Q: What is the target?

A: It is an amidohydrolase from Planctomycetota, or possibly one domain of it. The site is mostly helical and rich in glutamate.

Q: The target sequence is: MLQPVEAVEQIEPLLAHLWMVRTFLKHAEEIQDSLEMLEIPRTLFDVIRATEPALQAGDHARYIHKLRGKMGRLREAREQLASQYSVYSDHTNFQMAARSLTATVVSIEAVLSQCPPPGSPPPQAAPSAD

The starting binder is a nanobody: EVQLVESGGGLVQAGDSLRLSCTASGRISSIRSVAWFRQAPGKEREFVSVILWRSGRSDYADSVRGRFSISADSAKNTVYLQMNSLKPEDTAVYYCAVREPVSRGRYRDGEGYDHWGQGTQVTVSS

Predicted complex (target, then binder):
């Protein structure tokens, strides 16, 4: 089982990839008139922001809890991008954005699967050995 | 086996308000968005409004922006269209339509919608 601090350390770089996909989509001219497509970068931003207070507080267990609560929306955003981008563009940038989002979501899920299940009581902390 | 039922249409005078309802029943696995379209006699069906199911964000055709308001009650699987300041040119059959997460096309285009209601008549007299 991965400790929460170790999971956060592995997830933070993945959220950076998520940010880059969000930034590309937010500014993509091909989708600026699409309320539905613009939901994708908004969702990605919301996922990233959901973890920020816990990260700033050093509360890694809460970070994992918040991220798990967002995974359903994140999976939907991935599916939507993968199924919809070709309506708006055949440019390689959109194909690569969809591929990047897929790889990032898969990697986040892999890290979360190595953490204790939701609602598990925390183990009793052992005293420090000197 | 997915059914959409519109209600709330009728005959009103110019300047009046009406509220349309669209209730989904049957087996819809999930909903991306719900839209209203309308078709006046002798005209093509046109987009009126859309609401995104999860976020509640909405869009409107320019001809109704500021007069119509779309909302949703997910607990009742119902979408409402509040139509204020009605004009004779709003006279049409109003249809609701549902769009699933994997549907292709654009939300302003009727071809992008998977399920349609039978429509409800709105008539606005001068």
């Amino acid at each position: 089982m991965l400790q929460p601090v170790e999971a956060v350390e592995q997830i933070e770089p993945l959220l950076a990839h998520l940010w880059m996909v969000r930034t590309f989509l937010k500014h993509a001219e091909e989708i600026q008139d699409s309320l539905e497509m613009l939901e994708i970068p908004r969702t990605l931003f919301d996922v990233i922001r959901a973890t920020e207070p816990a990260l700033q507080a050093g509360d890694h267990a809460r970070y994992i809890h918040k991220l798990r609560g967002k995974m359903g929306r994140l999976r939907e955003a991935r599916e939507q991008l993968a199924s919809q981008y070709s309506v708006y563009s055949d440019h390689t940038n959109f194909q690569m954005a969809a591929r990047s989002l897929t790889a990032t979501v898969v990697s986040i899920e892999a890290v979360l699967s190595q953490c204790p299940p939701p609602g598990s009581p925390p183990p009793q902390a052992a005293p420090s050995a000197d | 086996e997915v059914q959409l039922v519109e209600s709330g249409g009728g005959l009103v005078q110019a300047g009046d308000s009406l509220r349309l309802s669209c209730t989904a029943s049957g087996r819809i696995s999930s909903i991306r968005s719900v839209a209203w379209f309308r078709q006046a006699p002798g005209k093509e069906r046109e987009f009126v409004s859309v609401i995104l199911w999860r976020s509640g964000r909405s869009d409107y055709a320019d001809s109704v922006r500021g007069r119509f308001s779309i909302s949703a009650d997910s607990a009742k699987n119902t979408v409402y269209l509040q139509m204020n300041s009605l004009k004779p040119e709003d006279t049409a059959v109003y249809y609701c339509a549902v769009r699933e997460p994997v549907s292709r096309g654009r939300y302003r285009d009727g071809e992008g919608y998977d399920h349609w209601g039978q429509g409800t008549q709105v008539t606005v007299s001068s």

How do they meet?

A: Every structure and effect here comes from a computational prediction of the interface, not from measurement. Numbering is sequential along each chain. The binder's CDR1 loop faces target Glu36 and Gln80, CDR2 covers target Leu35 and Glu39, and CDR3 reaches from target Ser34 across to Tyr88. Each mutant is made from, and compared with, the best design so far, the incumbent.

Q: What does Arg32→His do in CDR1?

A: It is predicted to weaken binding greatly. Arg32 forms a salt bridge with target Glu36 and lies against Gln80 and Gln84. Histidine, shorter and mostly neutral, probably cannot replace these contacts, though the mutant has no reliable placement to inspect.

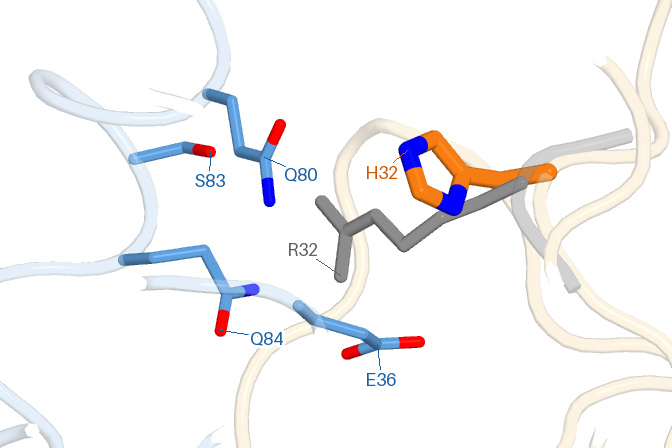
Arg32→His is overlaid on the incumbent's pose near target Glu36, Gln80 and Gln84, with the old side chain gray, the new one orange and target residues blue. The close-ups each come from a single predicted structure, whose polar contacts are dashed; the discussion ignores those that don't recur across predictions.

Q: And Arg106→Ile, in CDR3?

A: Predicted binding is sharply diminished. Arg106 rests against target Tyr88, and the mutant cannot be placed with confidence. A short, branched isoleucine may lack the reach and the flat, charged tip that suit an aromatic ring.

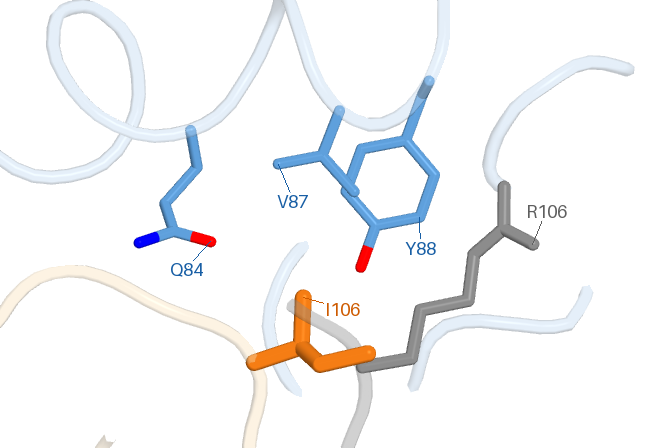
Arg106→Ile is shown with target Gln84, Val87 and Tyr88.

Q: What about Ser103→Arg/Arg104→Lys/Gly105→Arg?

A: The combination is predicted to be very damaging. In the incumbent, Ser103 makes a backbone hydrogen bond with target Gln84, Arg104 hydrogen-bonds to target Ser86, and Gly105 grazes the surface. Bulky arginines could crowd this stretch of CDR3, but the mutant's arrangement is uncertain and no single mutation can be blamed.

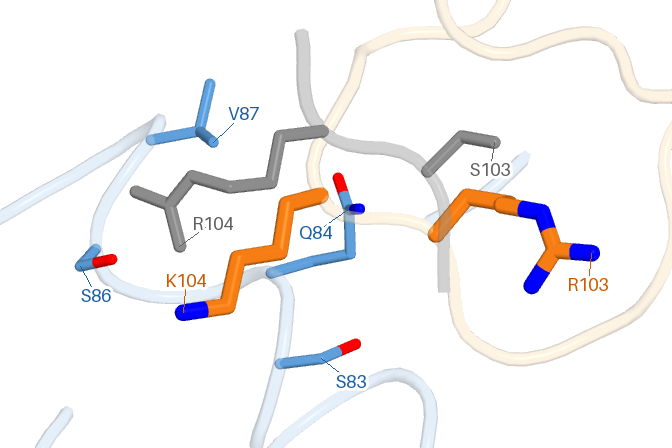
Ser103→Arg/Arg104→Lys appears with target Ser83, Gln84, Ser86 and Val87.

Q: How does Arg57→Asn fare in CDR2?

A: It is predicted to be tolerated, with no real gain, so the incumbent stays. Arg57 pairs with target Glu39 but also sits near the positive target Arg42, whereas asparagine only brushes target Leu35. Losing an attraction and a repulsion together may even out.

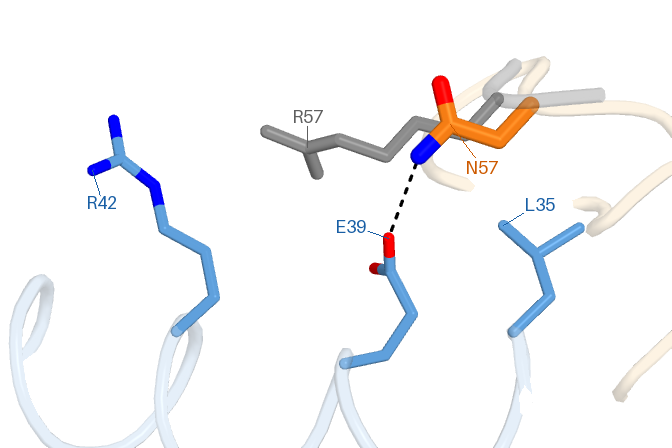
Arg57→Asn is shown with target Leu35, Glu39 and Arg42.

Q: And nearby Asp59→Val?

A: This mutant is predicted to bind far more weakly. Asp59 makes only glancing contact with target Leu35, and no dependable complex emerges with valine, so the contacts do not explain the loss.

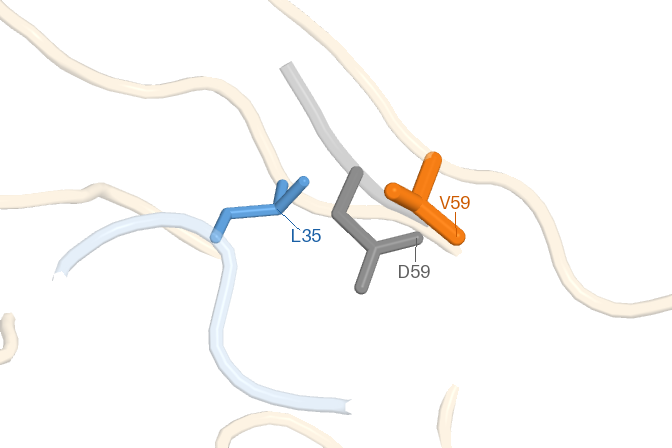
Asp59→Val appears beside target Leu35.

Q: What happens with Arg32→Glu?

A: It is predicted to diminish binding severely. The mutant's position is unresolved, but replacing the salt-bridge partner of target Glu36 with another negative charge plausibly turns attraction into repulsion.

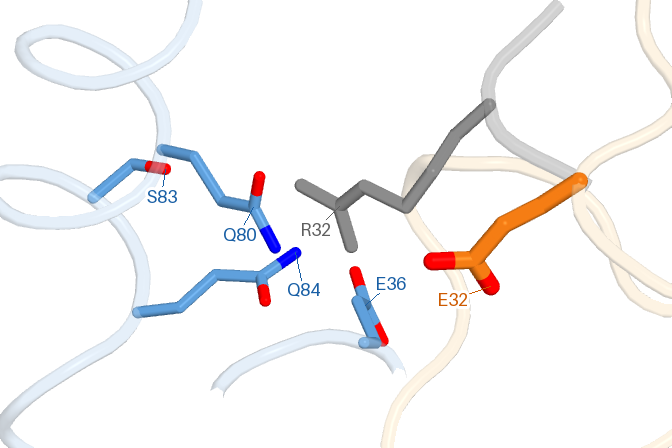
Arg32→Glu is shown with target Glu36, Gln80 and Gln84.

Q: What about Tyr107→Phe in CDR3?

A: It is predicted to strengthen binding, and this mutant becomes the incumbent. Both rings lie against target Ser34, Leu35 and Glu36, although binder Val102 loses its packing with target Glu79. The mutation removes only a hydroxyl, which may be costly to shield from water here.

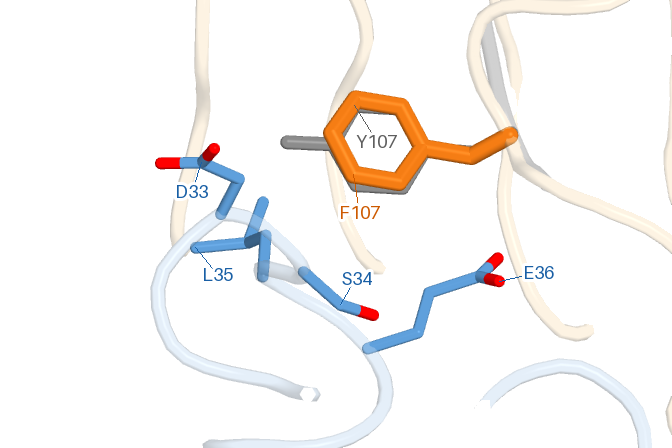
Tyr107→Phe appears with target Asp33, Ser34, Leu35 and Glu36.

Q: And Arg32→Phe/Glu100→Ser/Val102→Ser?

A: Together they are predicted to boost binding, and all are carried forward. Phe32 gives up the salt bridge to target Glu36 and a hydrogen bond to Gln80, but lies against both and against Glu76. Ser100 skims target Gln84, where Glu100 has no steady contact. Ser102 meets target Glu79, and binder Pro101 gains contact with target Glu76 and Glu79. Better packing or less negative charge near an acidic site could help, but the contributions cannot be separated.

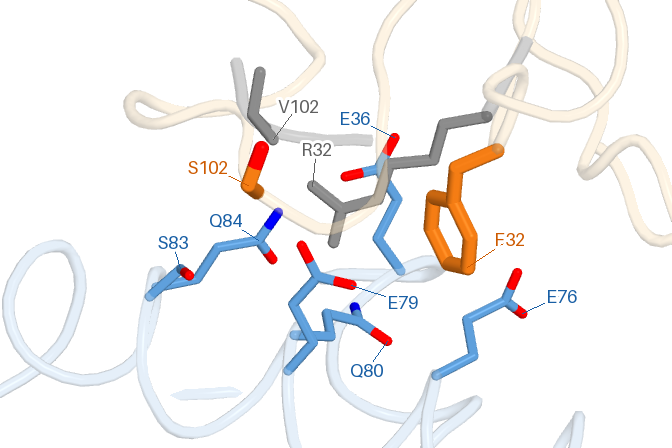
Arg32→Phe/Val102→Ser is shown with target Glu36, Glu76, Glu79 and Gln80.

Q: What does Ser55→Arg do?

A: It is predicted to be highly damaging. Ser55 hydrogen-bonds to target Glu39, and the mutant finds no convincing fit. Arginine might seem a natural partner for glutamate, but it may be too large here, or repelled by target Arg42 and Arg73.

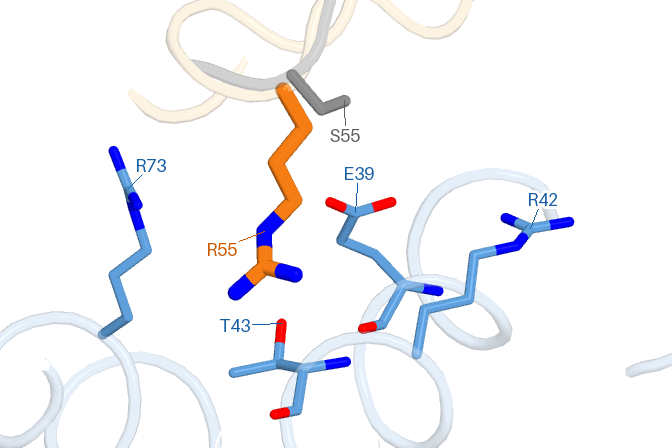
Ser55→Arg is overlaid on the incumbent's pose near target Glu39, Arg42 and Arg73.

Q: How about Phe107→Leu?

A: Binding is predicted to weaken greatly. Leucine still touches target Leu35 and Glu36 but loses Ser34. Binder Ser33 and Arg99 lose their hydrogen bond and salt bridge to target Glu36, and Ser103 its backbone bond with target Gln84, although Arg104 gains contact with target Val87. The ring seems to help seat the wider interface.

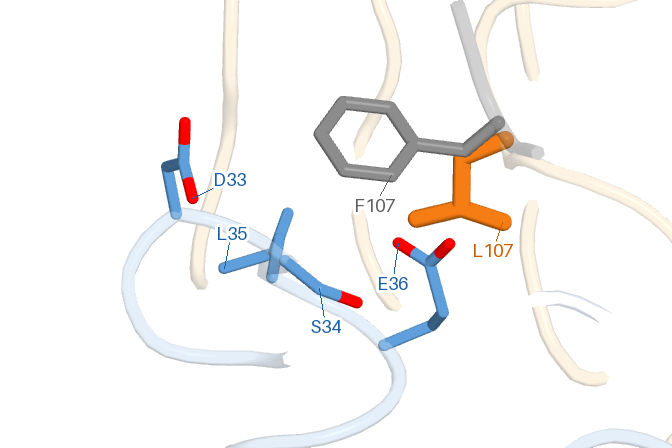
Phe107→Leu appears with target Ser34, Leu35 and Glu36.

Q: And Arg57→Pro?

A: Predicted binding is about unchanged, so Arg57 stays. Proline only skirts target Leu35, Glu39 and Arg42, while binder Phe32, Val50 and Arg104 pick up contacts. As with asparagine, the lost salt bridge may be offset by relief from repulsion.

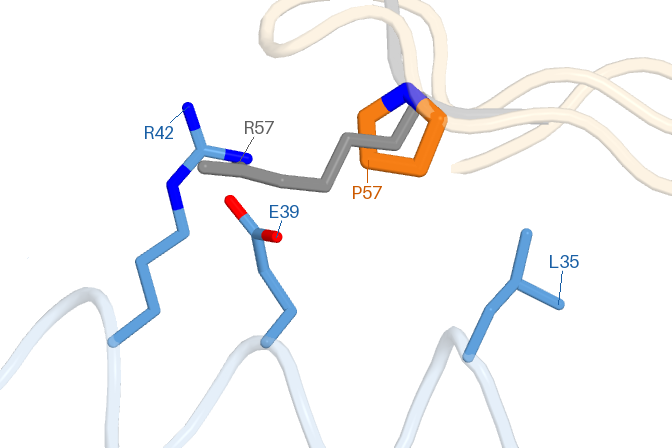
Arg57→Pro is shown with target Leu35, Glu39 and Arg42.

Q: What comes of Phe32→Val/Ser55→Ala/Arg106→Gly?

A: The mutant is predicted to bind much more weakly. It removes the ring lying on target Glu36, Glu76 and Gln80, the hydroxyl bonded to target Glu39, and the side chain against target Tyr88. Any of these losses could matter, and the modelled complex is too uncertain to interpret.

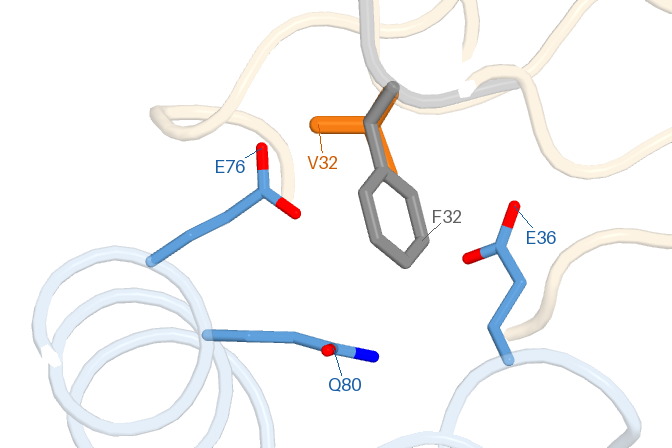
Phe32→Val is overlaid on the incumbent's pose near target Glu36, Glu76 and Gln80.

Q: What about Asp109→Glu in CDR3?

A: It is predicted to be advantageous and joins the incumbent. Neither residue keeps steady contact with the target, so the contacts offer no explanation.

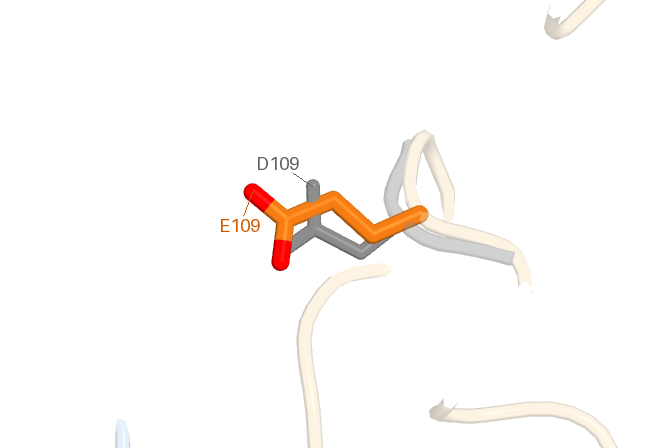
Asp109→Glu is shown with no target residue close enough to draw.

Q: And Leu52→Gln in CDR2?

A: It is predicted to diminish binding drastically. Leu52 nestles against target Leu35, Glu36 and Glu39. The mutant has no trustworthy pose, but a polar amide probably suits that leucine and the glutamates' carbon stems poorly.

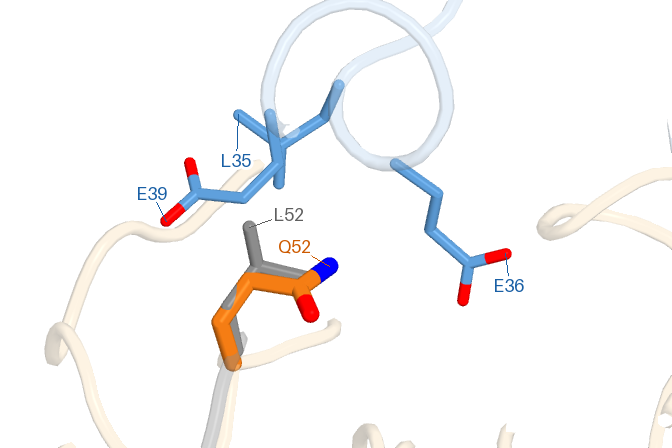
Leu52→Gln is overlaid on the incumbent's pose near target Leu35, Glu36 and Glu39.

Q: How does Asp59→Phe fare?

A: It is predicted to weaken binding severely. As with valine, the complex is unresolved, and aspartate's light touch on target Leu35 explains little. Since both hydrophobic replacements fare badly, Asp59 may support the binder's own loop structure.

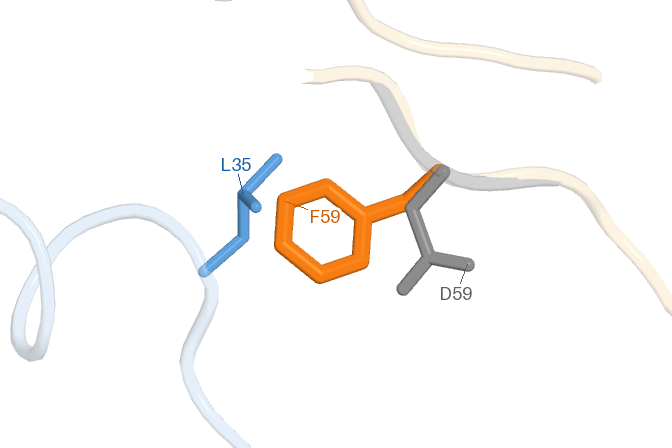
Asp59→Phe is overlaid on the incumbent's pose beside target Leu35.

Q: What does Val50→Ile/Arg54→Ala do?

A: This mutant is predicted to bind more tightly and becomes the incumbent. Val50 only grazes target Leu35, whereas Ile50 packs against target Glu36. Ala54 keeps contact with target Arg73 without the like charge, but gives up a salt bridge to target Glu76. Binder Asp59 also settles against target Leu35, and Arg106 against target Val87. Fuller packing, reduced repulsion or both may be responsible.

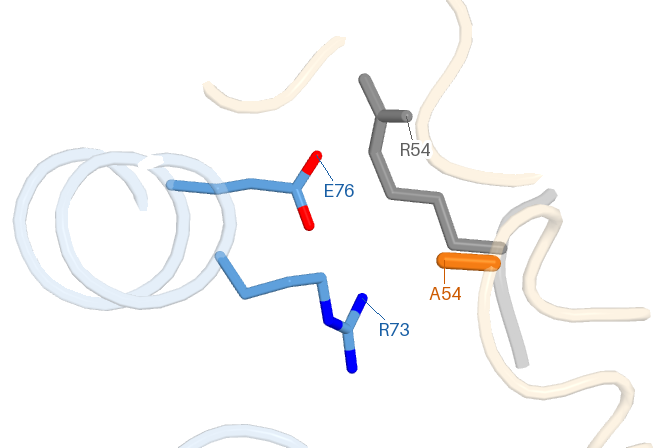
Arg54→Ala appears with target Arg73 and Glu76.

Q: Which design is best overall?

A: It carries Arg32→Phe/Val50→Ile/Arg54→Ala/Glu100→Ser/Val102→Ser/Tyr107→Phe/Asp109→Glu. It is predicted to bind far more tightly than the start, with a confidently modelled interface.

Its sequence is: EVQLVESGGGLVQAGDSLRLSCTASGRISSIFSVAWFRQAPGKEREFVSIILWASGRSDYADSVRGRFSISADSAKNTVYLQMNSLKPEDTAVYYCAVRSPSSRGRFREGEGYDHWGQGTQVTVSS

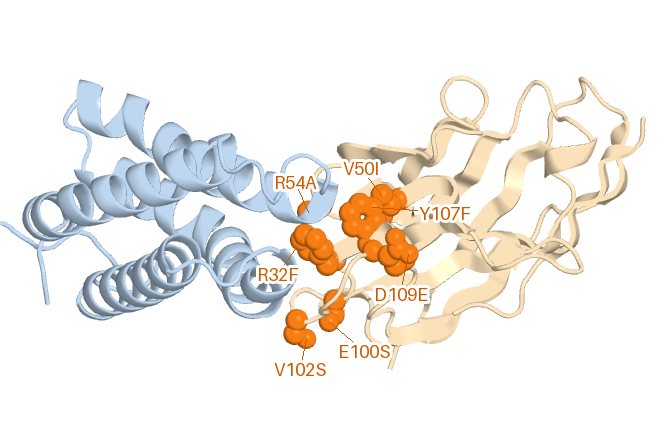
The final complex shows the target in pale blue and the binder in pale orange, with side chains that differ from the start as orange spheres.

Q: What does this target want from a binder?

A: Despite the site's acidity, the predictions favor nonpolar packing around target Leu35 and Glu36. Binder position 107 does better with phenylalanine than tyrosine or leucine, and position 52 with leucine than glutamine. Binder Phe32, Ile50 and a small, neutral Ala54 also fit, though each is favored only as part of a combination.

Polar contacts surround that packing: binder Ser33 and Arg99 engage target Glu36, and the small hydroxyl side chain of binder Ser55 meets target Glu39. In CDR3, the predictions favor keeping Ser103, Arg104, Gly105 and Arg106 along target Ser83 to Tyr88. Binder position 57 is permissive despite its salt bridge.

The changes they disfavor in the binder are histidine or glutamate at 32, arginine at 55, hydrophobic replacements for Asp59, and isoleucine at 106. Positive charge appears useful only where it has room and stays clear of the target's own arginines.